The target was a PHD-type domain-containing protein from Heterotrichida, possibly a single domain of it: MTSKSACVAKKSSGTSIVEYKNLRLNDETFSVGDVVVIKEYNDDSCYGTLVRIWKDKEKADPLARVRWFYKPTDVFGVDYDFISQAELFDSDHEQDIWVVCLYSKAKVLPFEEYHALDEADDDIFFTRAKYFHKENIIRPGFEEWKRACVCNSIINPDSLYVSCDQCSELYHPECIGFVENENEPWLCSKCMKEC

The starting binder was a nanobody, numbered sequentially along its chain: QVQLQESGGGLVQAGGSLRLSCAASGSITRAYAIGWYRQAPGKLRELVAAIAGNGYTLYADSVKGRFTISRDNAKNTVYLQMNSLKAEDTAVYYCNAQKFGPRDSSEYWGQGTQVTVSS

The predicted pose of the binder on its target:
């Protein structure tokens, strides 16, 4: 270890396996459940959920089990306009890696929590579907993703929306010819007709 | 596919130095973590040193300060510089490469190179 590691051990019964809840590495503490960043060569990053920190006593090396997030570019051969730059897909793909590969931590939020943020840092991501890598599918599929506006397009959190002050439905300003009127609530056409 | 070939092993007197090389076919240094393991007769195989794709390194406590792992991406080669060698460093040394990431996960082993440290 390039630094001293401190772990809270939790033994597995009946085997040579030792389980840990935490790992301290390079002035960072990693815990099971964290989203971790793994830097590839050339500063590309991979992201995953740290699901297990463990060691086989018959081997000298501790391992981290990571459940990968997939980037949209790893799942699709094309760019979709509704896919956010902060989008990641959870997955069913786990891998054991050396703990030295753990670089730092990131945040991956559920879609609804991410969309509710006022501003998001570059290291905050979200997920709204899980990728099943052997079947090459996502669930839920695009047909079940939340949609908005009169255009009925899938919500892209990177897009600008205006919210109706009565029903809270979202609309693209360009789709409805929105003109801001200071000091007045904005109502969508449906809510205007009900008044 | 990746193939790993170790070289640089041999007989050396205690206090001496050796440099092991692990040459790889393909672009192993771009997306892989590379480690050196050793196994002495009657002992478990142990990780000696590892270098991640980000350049971070890890060393076993028994070799800290004496061994240095490095890589030369242009030559597609990883090195283990072993200084101040001790009799207990005698073992077969294996190179191991682990490709990680959501798209592909693979592990590759070299065939090993013998290091013998005489007193």
């Amino acid at each position: 270890m390039t630094s001293k590691s401190a772990c809270v051990a939790k033994k597995s019964s009946g085997t040579s396996i030792v389980e840990y809840k935490n790992l301290r590495l390079n002035d960072e503490t990693f815990s099971v459940g964290d989203v971790v960043v793994i830097k590839e060569y050339n500063d590309d990053s991979c992201y995953g959920t740290l699901v297990r920190i463990w060691k086989d006593k018959e081997k000298a090396d501790p391992l981290a089990r990571v459940r990968w997030f997939y980037k949209p570019t790893d799942v699709f051969g094309v760019d979709y306009d509704f896919i956010s730059q902060a989008e990641l897909f959870d997955s069913d793909h786990e891998q054991d890696i050396w703990v030295v590969c753990l670089y730092s931590k990131a945040k991956v939020l559920p879609f609804e929590e991410y969309h509710a943020l006022d501003e998001a840092d570059d290291d905050i991501f979200f997920t709204r579907a899980k990728y099943f890598h052997k079947e090459n599918i996502i669930r839920p599929g695009f047909e079940e993703w939340k949609r908005a506006c009169v255009c009925n397009s899938i919500i892209n959190p990177d897009s600008l929306y205006v919210s109706c002050d009565q029903c809270s439905e979202l609309y693209h300003p360009e789709c409805i010819g929105f003109v801001e009127n200071e000091n007045e609530p904005w109502l969508c056409s449906k809510c205007m007709k009900e008044c | 596919q990746v193939q790993l070939q170790e070289s640089g092993g041999g007989l050396v007197q205690a206090g001496g130095s050796l440099r092991l090389s692990c040459a790889a076919s393909g672009s192993i240094t771009r997306a892989y973590a590379i480690g050196w393991y050793r196994q002495a007769p009657g002992k478990l195989r142990e990780l000696v040193a590892a270098i991640a794709g980000n350049g971070y390194t890890l060393y076993a406590d028994s070799v800290k300060g004496r061994f240095t792992i490095s890589r030369d991406n242009a030559k597609n080669t990883v090195y283990l510089q072993m200084n101040s060698l001790k009799a207990e460093d005698t073992a077969v040394y294996y190179c191991n490469a682990q490709k990680f990431g959501p798209r592909d996960s693979s592990e590759y082993w070299g065939q090993g190179t013998q290091v013998t440290v005489s007193s």

All structures and effects on binding described here were computed, not measured.

The first step, N54S in the binder's CDR2, was predicted to boost binding. Ser54 lay against target Lys39 and Tyr103, just as Asn54 had. The shorter polar side chain may have fitted more easily, but the contacts did not explain the gain. This design became the baseline.

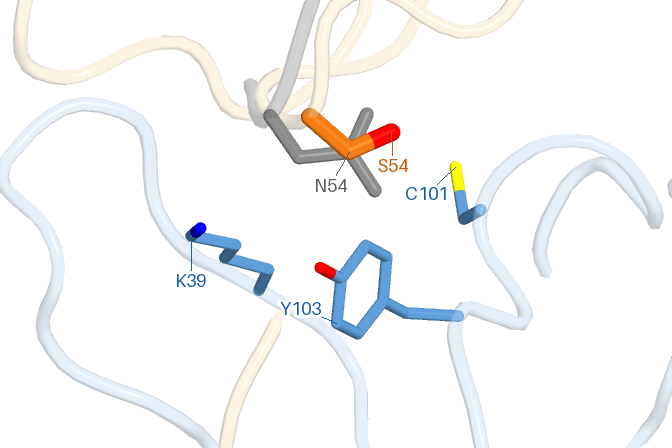
N54S near target Lys39, Cys101 and Tyr103, with the old side chain gray, the new one orange and target residues blue. These views use one predicted model apiece and draw its polar contacts as dashes; the description keeps to bonds found in a majority of the models.

A33Y in CDR1 was predicted to diminish binding. Ala33 had rested on target Trp98, and tyrosine added a hydrogen bond to it and a contact with target Cys101. However, binder Asn96, Lys99 and Phe100 lost contacts with target Trp98, Gln95 and Ile38, respectively, suggesting that the ring crowded CDR3. The baseline kept alanine.

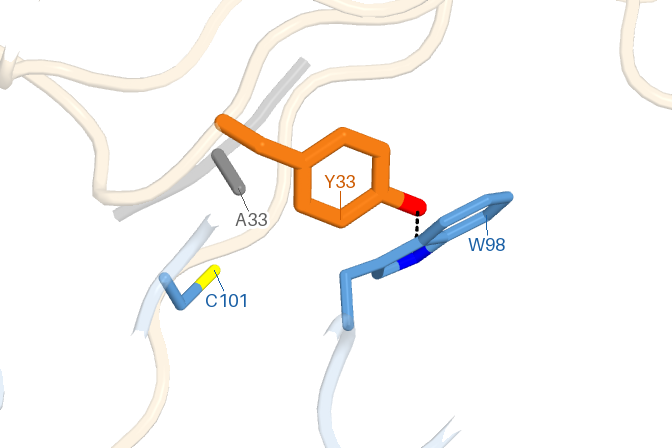
A33Y beside target Trp98 and Cys101.

The next step combined Y56F in CDR2 with F100Y in CDR3 and was predicted to be advantageous. Phe56 kept tyrosine's contacts with target Asn26 and Tyr103. Tyr100 stayed against target Trp68, Ile97 and Cys101, exchanged Ile38 for Gln95, and formed a hydrogen bond to the Trp98 backbone. Elsewhere, binder Leu47 gained a backbone hydrogen bond with target Lys59, while binder Ser54 lost target Lys39 and binder Lys99 lost its bond to target Gln95. Tyrosine's hydroxyl plausibly added a polar anchor to the aromatic packing, but neither mutation was tested alone. Both entered the baseline.

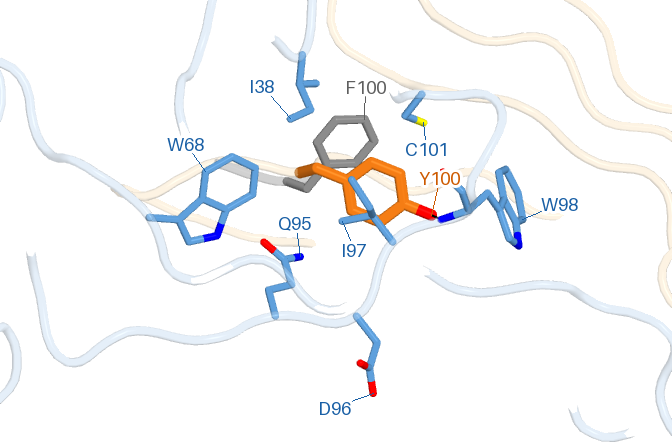
F100Y among target residues including Trp68, Gln95, Ile97, Trp98 and Cys101.

T57K in CDR2 was predicted to be tolerated, with no clear change in binding. Threonine and lysine each only grazed target Val100, and the added charge found no partner. The mutation was not kept.

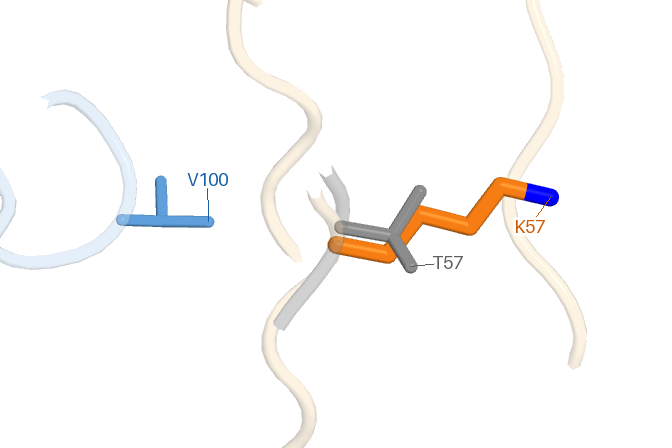
T57K near target Val100.

Predicted binding was also about level after L58I in CDR2. Leucine had contacted target Pro62 and Val100, whereas isoleucine held only Val100, and binder Tyr37 gained contact with target Asp61. The shared hydrophobic contact may have been sufficient. Leu58 stayed.

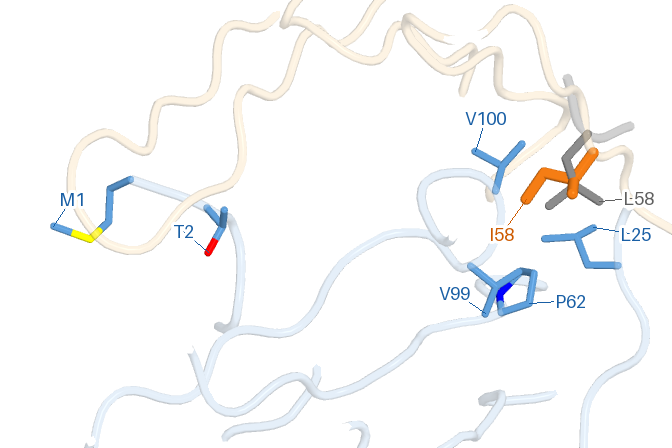
L58I with nearby target residues, including Pro62 and Val100.

T29H in CDR1 was predicted to be neutral. Threonine had brushed target Tyr41, and histidine made no lasting contact, consistent with a peripheral position. Binder Leu47 lost its bond with target Lys59 and binder Leu58 left target Pro62, at no evident cost. The baseline was unchanged.

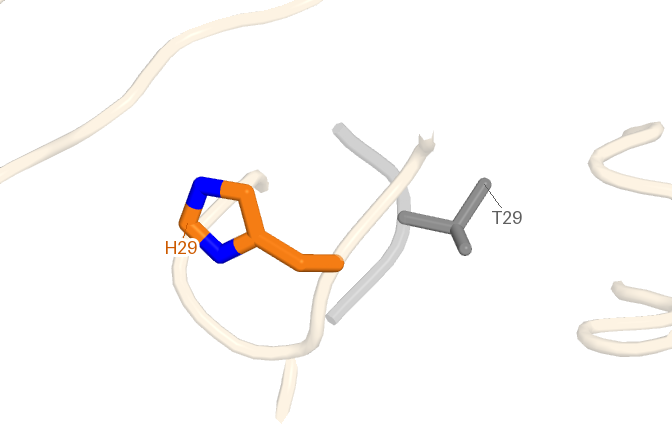
T29H, with no target residue close enough to be shown.

In CDR3, G101S was predicted to be tolerated. Serine lacked glycine's backbone hydrogen bond to target Gln95 and only skimmed target Cys46, Trp68 and Gln95. The bond between binder Leu47 and target Lys59 also disappeared, but binder Ser105 formed one to Gln95, perhaps in compensation. Glycine was retained.

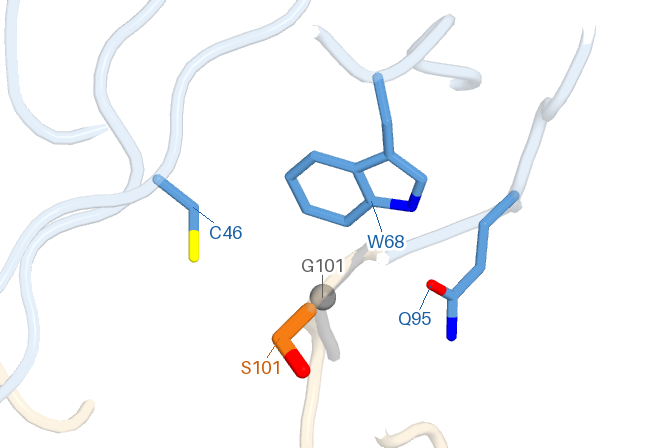
G101S near target Cys46, Trp68 and Gln95.

I34M in CDR1 left predicted binding essentially unchanged. Both hydrophobic residues made only marginal contact with target Trp98, so the exchange offered the interface little. It was not adopted.

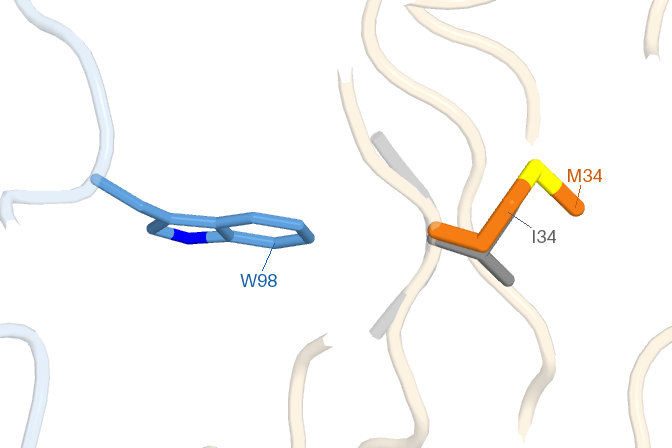
I34M near target Trp98.

Together, G53K in CDR2 and G101I in CDR3 were predicted to be damaging. Gly53 had no stable contact, whereas Lys53 lay along target Lys39, Glu40, Tyr41 and Asp43 and formed a salt bridge with Asp43. Ile101 lost glycine's bond to target Gln95 and gained nothing. The binder shifted, with its Thr29 forming backbone hydrogen bonds to target Tyr41 and Asn42, while its Leu47, Phe56 and Tyr100 lost target Lys59, Tyr103 and Ile97, respectively. These losses apparently outweighed the new polar contacts, although neither mutation could be blamed individually. Both were discarded.

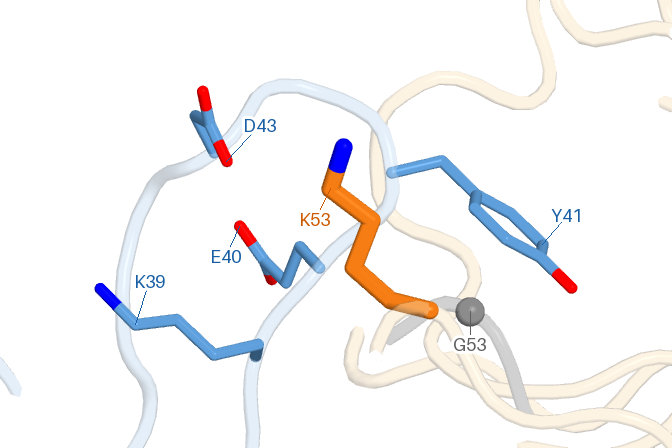
G53K beside target Lys39, Glu40, Tyr41 and Asp43.

A33W in CDR1 was predicted to diminish binding sharply. Tryptophan kept alanine's contact with target Trp98 and reached Cys101, but the binder moved. Its Ala52 left target Val100 and Cys101, and its Leu47 lost the bond with target Lys59. As with tyrosine, a large ring seemed to displace neighboring contacts, so Ala33 remained.

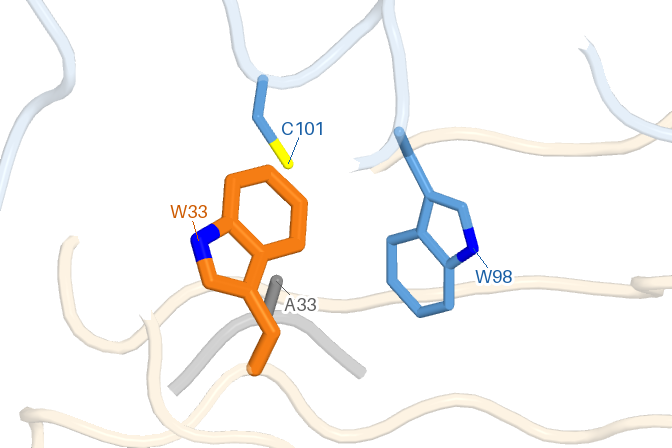
A33W beside target Trp98 and Cys101.

The step pairing F56R in CDR2 with Y100R in CDR3 was predicted to be tolerated, without a net gain. Arg56 gave up target Asn26, contacted Leu25, Val100 and Tyr103, and hydrogen-bonded to the backbone of Leu102 and Tyr103. Arg100 kept target Gln95 and Ile97 but lost Trp68, Cys101 and the bond to the Trp98 backbone. Gains at one site may have offset losses at the other. The baseline kept both aromatic residues.

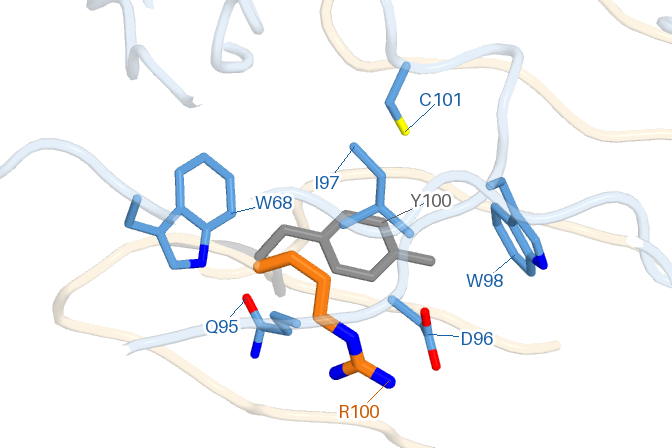
Y100R among target residues including Trp68, Gln95, Ile97, Trp98 and Cys101.

L58F in CDR2 was predicted to make little difference. Phenylalanine covered target Pro62 and Val100 as leucine had, suggesting that this patch accepted hydrophobic side chains of several shapes. Leucine was retained.

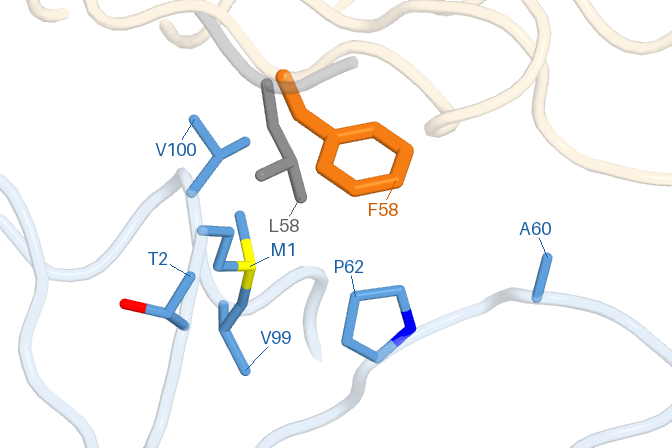
L58F with nearby target residues, including Pro62 and Val100.

I34V in CDR1 was likewise predicted to be neutral. The smaller valine stayed at the fringe of target Trp98, as isoleucine had, and was not carried forward.

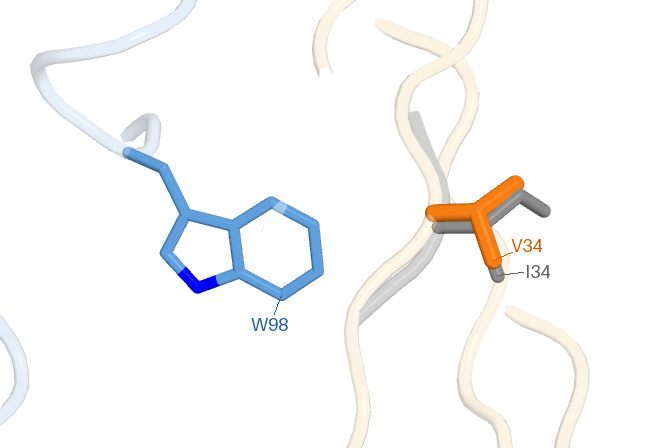
I34V near target Trp98.

G53V in CDR2 was predicted to boost binding. Where glycine had made no consistent contact, valine rested against target Glu40. Its compact side chain probably added packing against the nonpolar part of the glutamate, and it may also have stiffened the loop. Val53 joined the baseline.

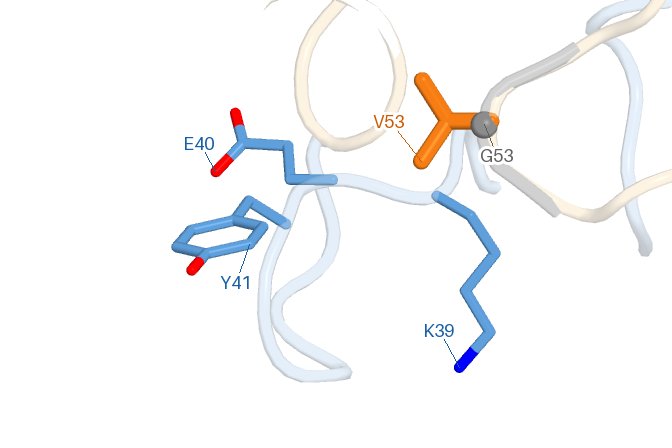
G53V beside target Lys39, Glu40 and Tyr41.

Y100R with S105Q, both in CDR3, was predicted to be tolerated, leaving binding about the same. Of tyrosine's target contacts, Arg100 kept only Ile97. Ser105 had been in slight contact with target Gln95, whereas the longer Gln105 hydrogen-bonded to target His93, possibly making up for some lost packing. Neither mutation was kept.

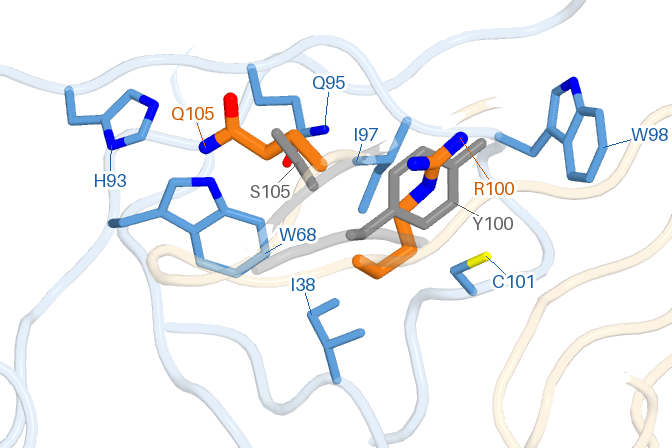
Y100R and S105Q among target residues including Trp68, His93, Gln95, Ile97 and Trp98.

Repeated on the baseline containing Val53, I34V again produced no clear change in predicted binding. Either side chain only grazed target Trp98, and Ile34 stayed.

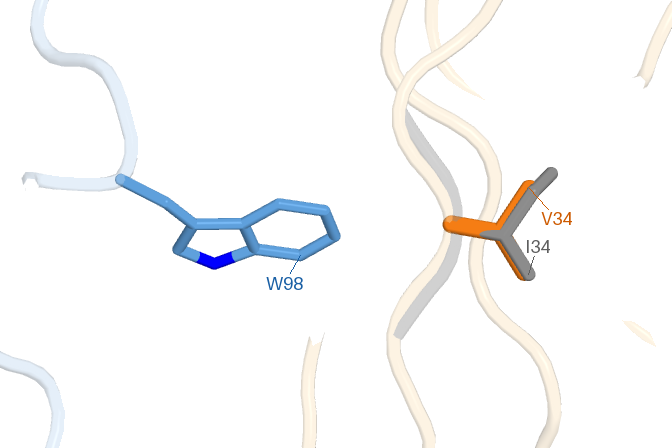
I34V with target Trp98 nearby.

The best design carried G53V, N54S, Y56F and F100Y. It was predicted to bind far better than the starting nanobody, with a confidently modelled interface.

Its sequence was: QVQLQESGGGLVQAGGSLRLSCAASGSITRAYAIGWYRQAPGKLRELVAAIAVSGFTLYADSVKGRFTISRDNAKNTVYLQMNSLKAEDTAVYYCNAQKYGPRDSSEYWGQGTQVTVSS

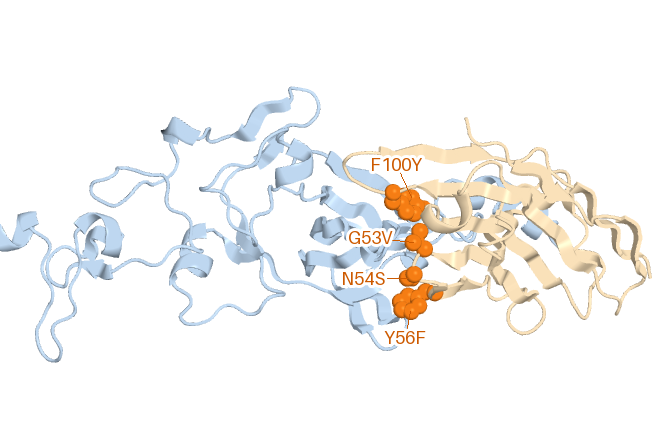
The whole final complex, with the target pale blue, the binder pale orange and side chains that differ from the start as orange spheres.

Overall, the predictions favored a binder that enclosed target Trp98 without crowding it. Binder Ala33, Tyr37, Leu47, Ala50, Asn96 and Gln98 surrounded that residue, and position 33 was best left small. In CDR3, Tyr100 supplied aromatic packing against target Trp68, Ile97 and Cys101 along with a hydrogen bond to the target backbone, although arginine was tolerated there when paired with other mutations. Binder Gly101, Pro102 and Arg103, with contacts to target Gln95, Trp68, Tyr70, His93 and Asp74, completed that side of the interface.

In CDR2, the predictions favored compact valine at 53 against target Glu40 and small, polar serine at 54 beside target Lys39 and Tyr103. Position 56 accommodated phenylalanine or, in a paired mutation, arginine against target Tyr103, and position 58 accepted each hydrophobic residue tried over target Val100. Mutations at peripheral positions 29, 34 and 57 offered no predicted benefit. The changes to avoid were large aromatic residues at 33 and the combination of Lys53 with Ile101, all of which added local contacts while costing established ones elsewhere.